# Mutating a nanobody against a RelE/ParE family toxin

Target, a type II toxin-antitoxin system RelE/ParE family toxin from Cyclobacteriaceae: MKYSLHFIEEARLDIKEAFQWYDSKLPELGNSFLDSLYKSLEVIERNPYQYQIQLRSIRKAVLKRFPYLVIFTIKGQRVIVLGVIHSSRNPTVWKKRT

Starting binder, a nanobody (VHH): EVQLQASGGGLVQPGGSLRLSCAASGIILFLFTVSWYRQAPGKQREVVATITLLDRIKYQDSVEGRFTISRDMAKNTVYLQMNSLKPEDTAVYFCNAKRLGSSAVEYWGQGTQVTVSS

Backbone model:
């Protein structure tokens, strides 16, 4: 049984910005980023509770081959994606999105 | 199983309006480039409108100003609002979701008939 994924506006903008940045370097690199993101979201969708709580109800998943984190929380059968953030960014970026 | 469900077609008079819907299951449509195509009898399938994940929108010249593509994230759905319909818009309309890369995929919806009566 899968959870439904929902994205807050800031998370959508995070994805657009990351994609644009990689795409500006090489077109295939932007597509590779999306491929890695999609695969991570599939795993989260199937078993979001496997990810350790980091703060309050927030969890994170590390993207394969890209230095990005998927930041999310769980509400019932919904996974709320709060951010897609470069792993070097200060955690305050996503903490204020709760 | 991935499904794209195109709906909203019908019979309308010239000058009328229809809204087509492409509802997706099994994929996160937001992460795809979504296009509406149409195919009239005896003609090749042609792209009508496209929206990318960056919200870049492109229209075929013959429909620009009359058709509007949009997304509804909550419903995992892309719409085509068709206004000022003409007999030349008569066709079967298809939605397409495409993602490029090492895991490139492309999905097609079933067609929905739009008929603009003379």
């Amino acid at each position: 049984m899968k959870y439904s994924l929902h994205f807050i506006e800031e998370a959508r903008l995070d994805i657009k910005e990351a994609f644009q940045w990689y795409d500006s370097k090489l077109p295939e690199l932007g597509n590779s980023f999306l491929d890695s993101l999609y695969k991570s979201l599939e795993v989260i969708e199937r078993n979001p509770y496997q990810y350790q709580i980091q703060l309050r109800s927030i969890r994170k998943a590390v993207l394969k081959r890209f230095p990005y984190l998927v930041i999310f929380t769980i509400k019932g059968q919904r996974v709320i994606v709060l951010g897609v953030i470069h792993s070097s960014r200060n955690p305050t970026v996503w903490k204020k999105r709760t | 199983e991935v499904q794209l469900q195109a709906s909203g077609g019908g019979l309308v008079q010239p000058g009328g309006s229809l809204r087509l819907s492409c509802a997706a299951s099994g994929i996160i449509l937001f992460l795809f480039t979504v296009s509406w195509y149409r195919q009239a009898p005896g003609k090749q399938r042609e792209v009508v409108a496209t929206i990318t994940l960056l919200d870049r929108i492109k229209y075929q010249d013959s429909v620009e100003g009359r058709f509007t593509i949009s997304r509804d994230m909550a419903k995992n759905t892309v719409y085509l609002q068709m206004n000022s319909l003409k007999p030349e818009d008569t066709a079967v309309y298809f939605c397409n979701a495409k993602r490029l890369g090492s895991s490139a995929v492309e999905y097609w919806g079933q067609g929905t008939q739009v008929t603009v009566s003379s």

The site is mostly helical. The target's Leu5, Phe7, Ile15, Phe19, Leu34, Tyr38 and Leu41 offer hydrophobic surface, alongside its charged Arg12, Lys16 and Asp35. Numbering runs sequentially along each chain, not by an antibody scheme.

All structures and binding outcomes here are computed, and none is measured. Each round makes one mutation in the reference, the best design so far.

## Round 1: Tyrosine in place of Ser102

Is tyrosine in place of Ser102, in CDR3, deleterious to binding?

Prediction: No, it is about neutral. Serine's hydrogen bond to target Asp35 gives way to a glancing contact, and binder Phe30 leaves target Ile15. That bond appears dispensable. The reference stands.

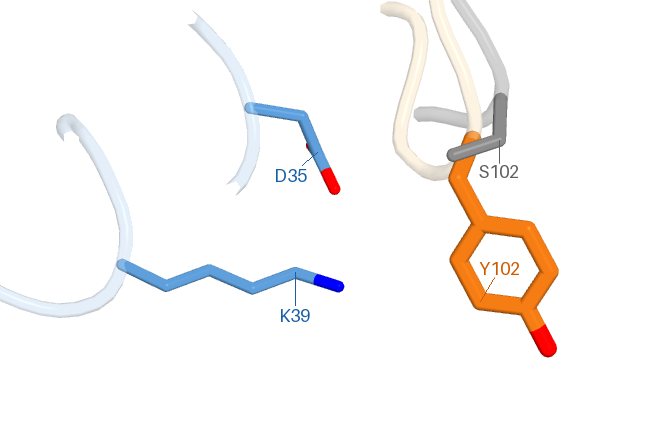
Tyrosine (orange) in place of Ser102 (gray), with target Asp35 and Lys39 (blue). The close-ups each come from a single predicted structure, whose polar contacts are dashed; the text goes by what most predictions agree on, which may be fewer bonds.

## Round 2: Histidine in place of Leu54

What does histidine in place of Leu54, in CDR2, do to affinity?

Prediction: It lowers it sharply. Leucine lies against target Lys16, Phe19 and Gln20. Histidine may be too polar there, but the variant has no reliable pose to inspect. Leucine stays.

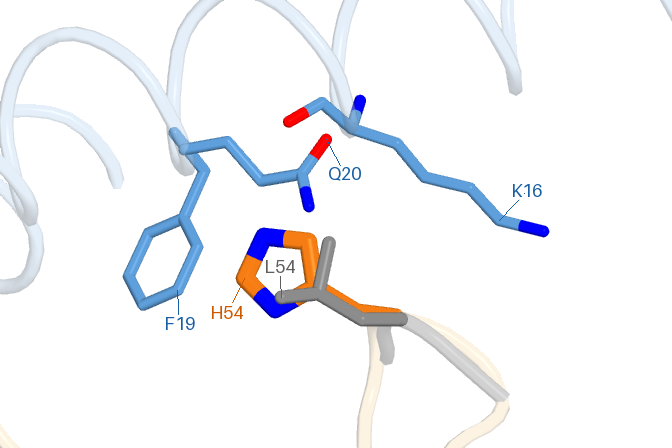
Histidine in place of Leu54, overlaid on the earlier design's pose, with target Lys16, Phe19 and Gln20.

## Round 3: Alanine in place of Ile28

Suppose CDR1 had alanine in place of Ile28. What would happen to binding?

Prediction: It would likely improve. Isoleucine touches target Leu5, Phe7 and Leu41, while alanine keeps only Phe7. However, binder Leu31 gains packing against Phe7 and a backbone hydrogen bond to target Tyr38, so a smaller residue may let the loop settle better.

The predicted gain comes even though binder Arg99 loses its salt bridge to target Asp35 and binder Arg71 approaches the like-charged target Lys16. This design becomes the reference.

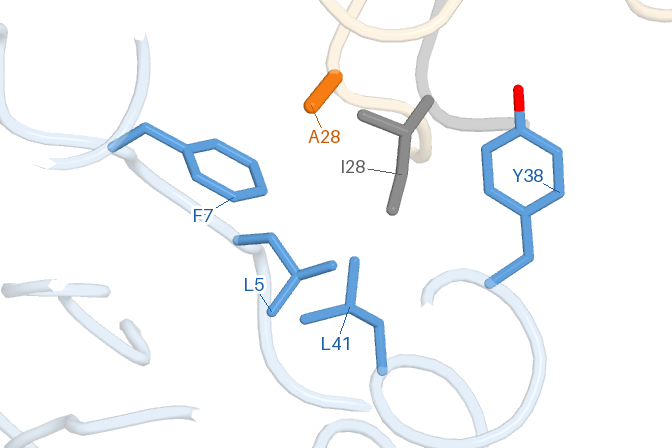
Alanine in place of Ile28, with target Leu5, Phe7, Tyr38 and Leu41.

## Round 4: Tryptophan in place of Leu31

Does tryptophan in place of Leu31, in CDR1, impair binding?

Prediction: Yes, severely. Tryptophan keeps target Phe7 and Tyr38 and adds Ile15, Leu34, Leu37 and Leu41. Yet the backbone hydrogen bond to Tyr38 disappears, as does the reference's salt bridge from binder Arg99 to target Glu42. The bulky ring may gain contacts at the expense of fit. Leucine stays.

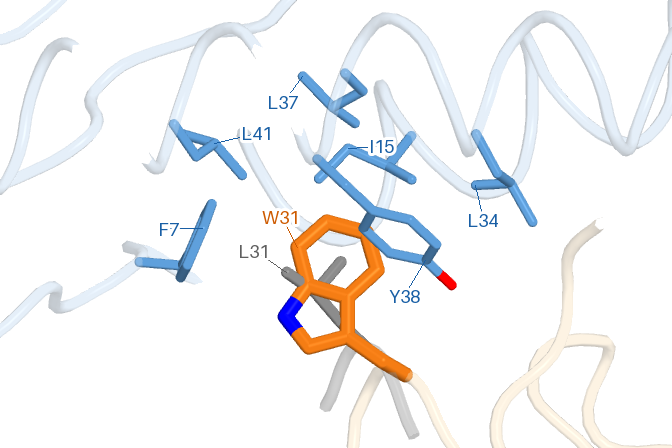
Tryptophan in place of Leu31, with target Phe7, Ile15, Leu34, Leu37, Tyr38 and Leu41.

## Round 5: Tryptophan in place of Asp55

Is tryptophan in place of Asp55, in CDR2, deleterious to binding?

Prediction: Yes, highly deleterious. Aspartate forms a salt bridge with target Lys16, which a neutral ring cannot replace. That is a plausible cause, though the variant cannot be placed with confidence. Aspartate is kept.

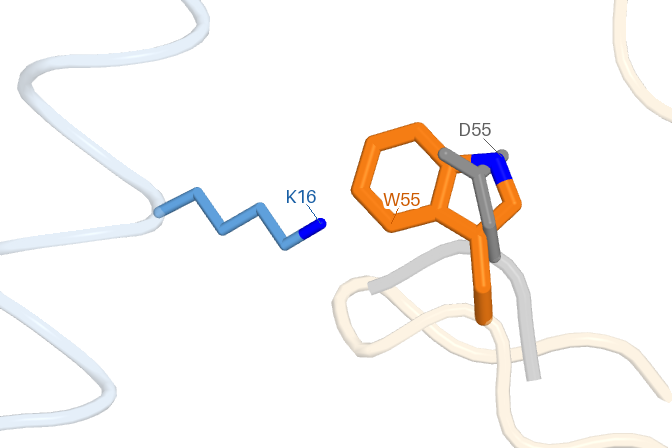
Tryptophan in place of Asp55, with target Lys16.

## Round 6: Tyrosine in place of Asp55

What does tyrosine in place of Asp55 do to affinity?

Prediction: It lowers it greatly. Tyrosine rests against target Lys16 without pairing with its charge. Binder Arg99 also loses its bridge to target Glu42, and binder Ser102 its backbone hydrogen bond to target Asp35. Packing seems a poor substitute for charge, and aspartate remains.

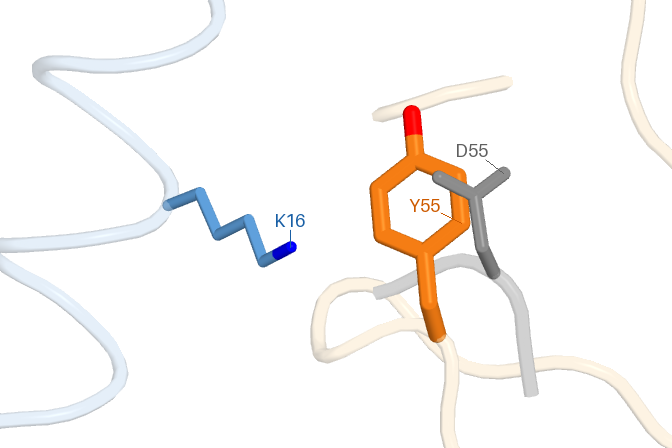
Tyrosine in place of Asp55, with target Lys16.

## Round 7: Arginine in place of Ser102

Suppose the binder had arginine in place of Ser102. How would binding respond?

Prediction: Probably with little change. Arginine trades the side-chain hydrogen bond to target Asp35 for one to target Ser32. The backbone bond to Asp35, which needs no particular side chain, survives. Serine stays.

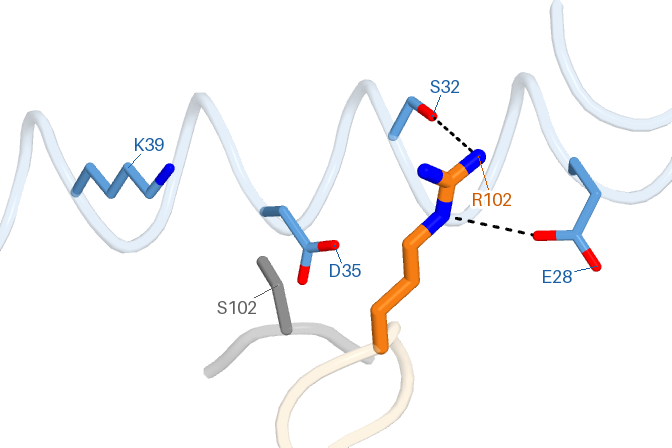
Arginine in place of Ser102, with target Glu28, Ser32, Asp35 and Lys39.

## Round 8: Tryptophan in place of Phe30

Does tryptophan in place of Phe30, in CDR1, impair binding?

Prediction: No, binding is left about intact. Both rings cover target Arg12, Ile15 and Lys16, and tryptophan also reaches Phe7. Binder Arg99 regains its bridge to target Asp35, while binder Arg71 leaves Lys16. The larger aromatic apparently fits without net benefit, so phenylalanine is kept.

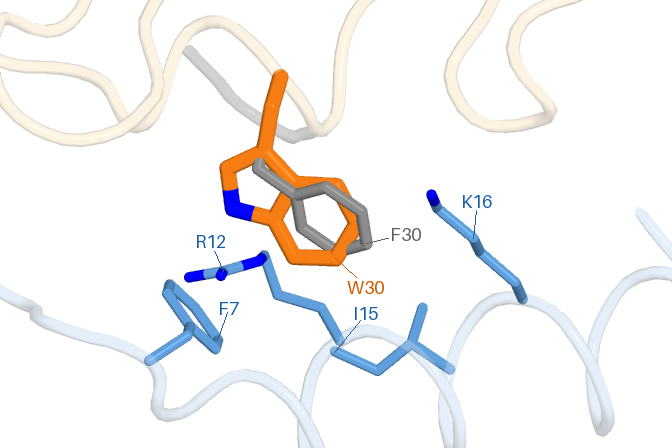
Tryptophan in place of Phe30, with target Phe7, Arg12, Ile15 and Lys16.

## Round 9: Glycine in place of Arg99

Is glycine in place of Arg99, in CDR3, deleterious to binding?

Prediction: Yes, deleterious. Arginine lies against target Tyr38 and pairs with Glu42, whereas glycine only grazes Tyr38. Binder Leu100 gains packing with target Leu34 and a backbone hydrogen bond to Tyr38, apparently too little to compensate. Arginine stays.

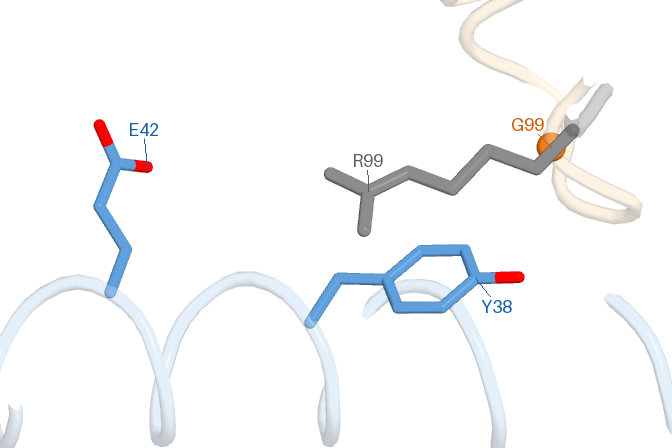
Glycine in place of Arg99, with target Tyr38 and Glu42.

## Round 10: Phenylalanine in place of Leu54

What does phenylalanine in place of Leu54 do to affinity?

Prediction: It lowers it. Both residues contact target Lys16 and Phe19, but the pose shifts, perhaps to accommodate the ring. The backbone hydrogen bond to target Tyr38 passes from binder Leu31 to Leu100, which also meets target Leu34, and binder Arg99 loses target Glu42. Leucine remains.

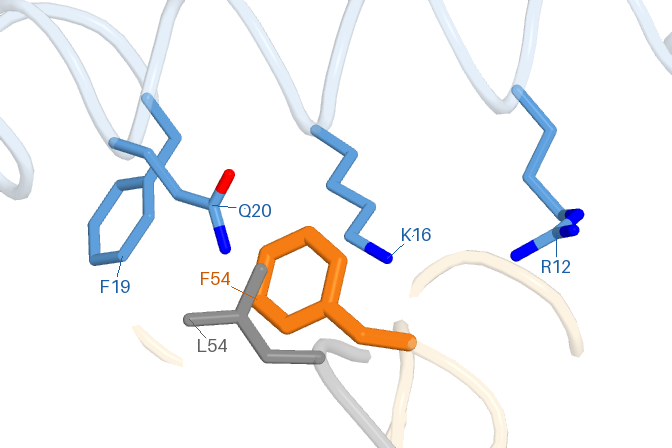
Phenylalanine in place of Leu54, with target Arg12, Lys16, Phe19 and Gln20.

## Round 11: Threonine in place of Asp55

Suppose the binder had threonine in place of Asp55. What would happen to binding?

Prediction: It would probably weaken greatly. Threonine loses the bridge to target Lys16 and merely brushes target Gln20. Small and large neutral replacements all fare badly, which points to the missing charge. Aspartate stays.

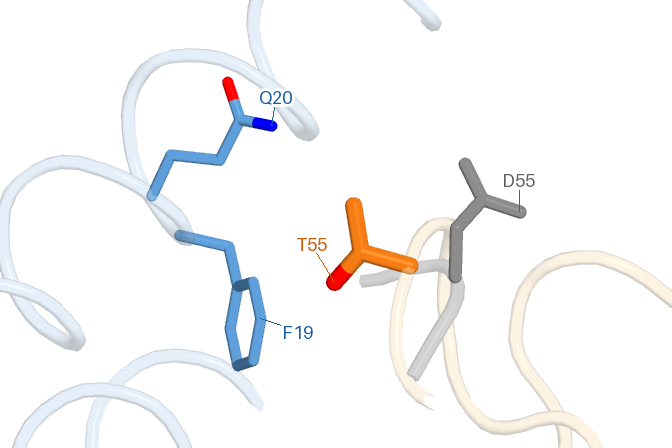
Threonine in place of Asp55, with the old binder overlaid on the new pose, beside target Phe19 and Gln20.

## Round 12: Lysine in place of Arg56

Does lysine in place of Arg56, in CDR2, impair binding?

Prediction: No, it is essentially unchanged. Neither residue makes lasting contact with the target, and the positive charge is conserved. The reference stands.

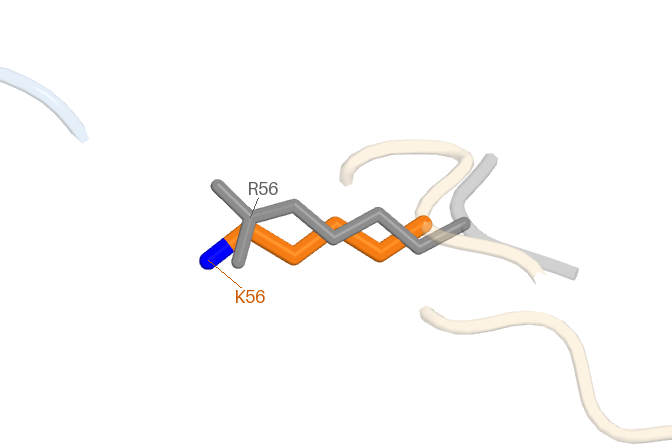
Lysine in place of Arg56, with no target residue near enough to draw.

## Round 13: Glutamate in place of Phe30

Is glutamate in place of Phe30 deleterious to binding?

Prediction: Yes, strongly so, and no dependable pose emerges. Target Arg12 and Lys16 might seem to invite an acid, but their long carbon chains, together with Ile15, probably form a hydrophobic seat for the ring. Phenylalanine is kept.

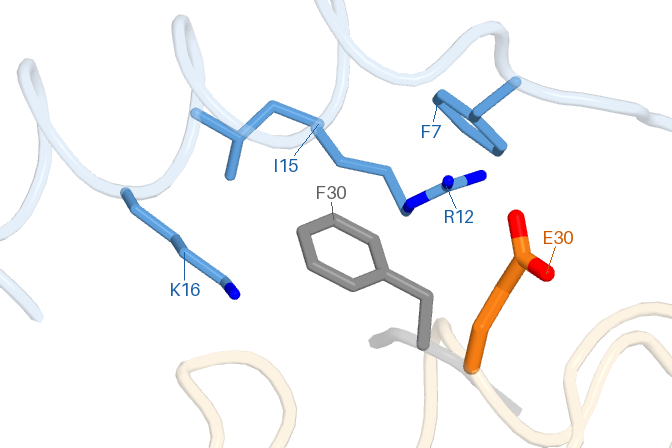
Glutamate in place of Phe30, with target Phe7, Arg12, Ile15 and Lys16.

## Round 14: Methionine in place of Ala28

What does methionine in place of Ala28 do to affinity?

Prediction: It lowers it. Methionine keeps target Phe7 and adds Leu5, while binder Arg71 moves away from target Lys16. These contacts do not explain the loss, but both methionine and isoleucine trail alanine, suggesting that small size matters. Alanine stays.

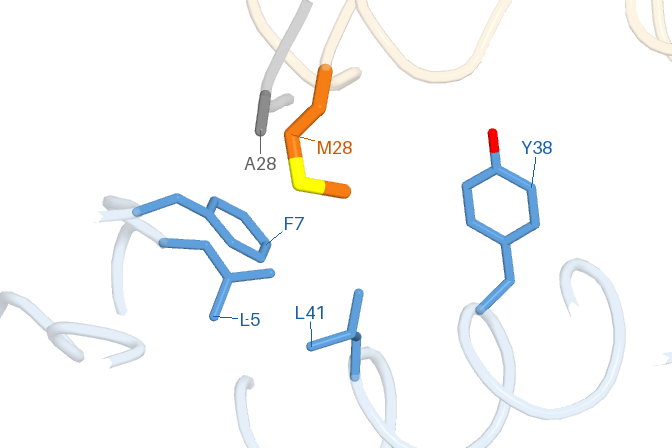
Methionine in place of Ala28, with target Leu5, Phe7, Tyr38 and Leu41.

## Round 15: Tyrosine in place of Arg99

Suppose the binder had tyrosine in place of Arg99. How would binding respond?

Prediction: It would probably weaken. Tyrosine packs against target Leu34, Asp35 and Tyr38, hydrogen bonding to the first two, and binder Phe32 gains contact with Tyr38. However, the bridge to target Glu42 goes, and binder Leu31 loses both its links to Tyr38. These losses may outweigh the gains. Arginine remains.

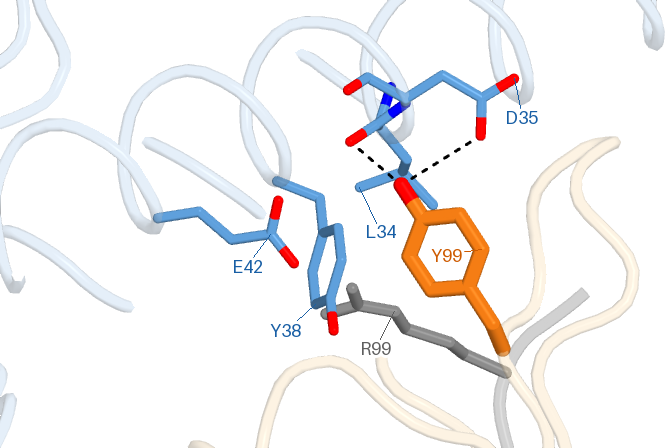
Tyrosine in place of Arg99, with target Leu34, Asp35, Tyr38 and Glu42.

## Round 16: Tyrosine in place of Phe30

Does tyrosine in place of Phe30 impair binding?

Prediction: Yes, severely, and the pose is uncertain. Since tryptophan is tolerated, bulk alone is an unlikely cause. The added hydroxyl may be buried without a partner where phenylalanine meets target Arg12, Ile15 and Lys16. Phenylalanine stays.

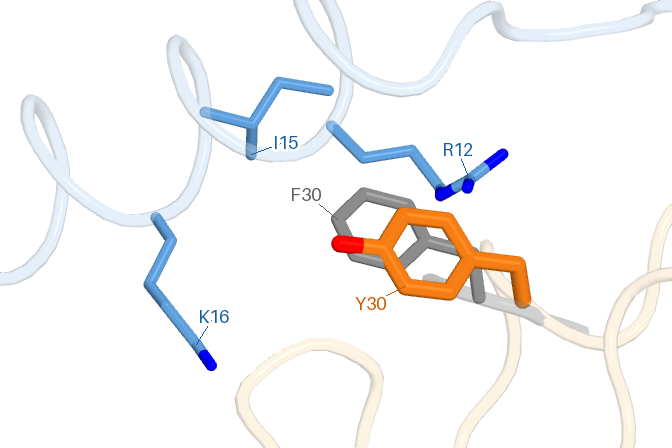
Tyrosine in place of Phe30, with target Arg12, Ile15 and Lys16.

## Round 17: Tryptophan in place of Leu53

Is tryptophan in place of Leu53, in CDR2, deleterious to binding?

Prediction: No, it is advantageous. Leucine reaches only target Leu34, whereas tryptophan spans Ile15, Lys16, Phe19 and Leu34, probably covering hydrophobic surface that was underused. Binder Leu100 meets target Leu34 and takes over from binder Leu31 the backbone hydrogen bond to target Tyr38. Although binder Arg99 loses target Glu42, this design becomes the reference.

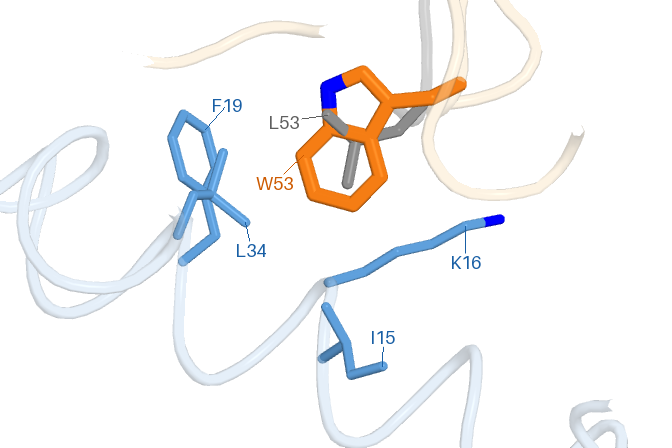
Tryptophan in place of Leu53, with target Ile15, Lys16, Phe19 and Leu34.

## The final design

The best design carries alanine in place of Ile28 and tryptophan in place of Leu53: EVQLQASGGGLVQPGGSLRLSCAASGIALFLFTVSWYRQAPGKQREVVATITWLDRIKYQDSVEGRFTISRDMAKNTVYLQMNSLKPEDTAVYFCNAKRLGSSAVEYWGQGTQVTVSS

It is predicted to bind far better than the starting nanobody, with moderate confidence in the modelled interface.

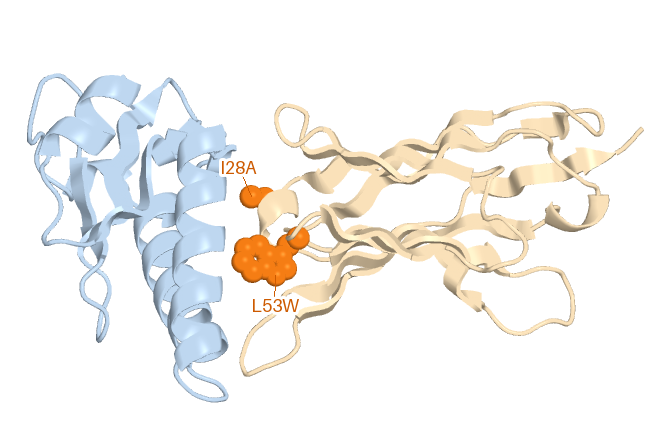
The final complex, with the target pale blue, the binder pale orange, and binder Ala28 and Trp53 as orange spheres.

## What this target wants from a binder

The predictions favor hydrophobic side chains sized to each position. In CDR1, that means a small residue at 28 against target Phe7, phenylalanine or tryptophan at 30 over target Arg12, Ile15 and Lys16, and leucine at 31 against target Tyr38. In CDR2, it means tryptophan at 53 reaching target Phe19 and Leu34, leucine at 54, and negatively charged aspartate at 55 paired with target Lys16. In CDR3, arginine is preferred at 99, beside target Tyr38, while binder positions 56 and 102 tolerate the mutations tried.

The predictions argue against larger residues at 28 and 31, glutamate or tyrosine at 30, rings at 54, neutral residues at 55, and glycine or tyrosine at 99. Extra contacts alone are a poor guide: tryptophan adds them at 30, 31 and 53, yet improves predicted binding only at 53.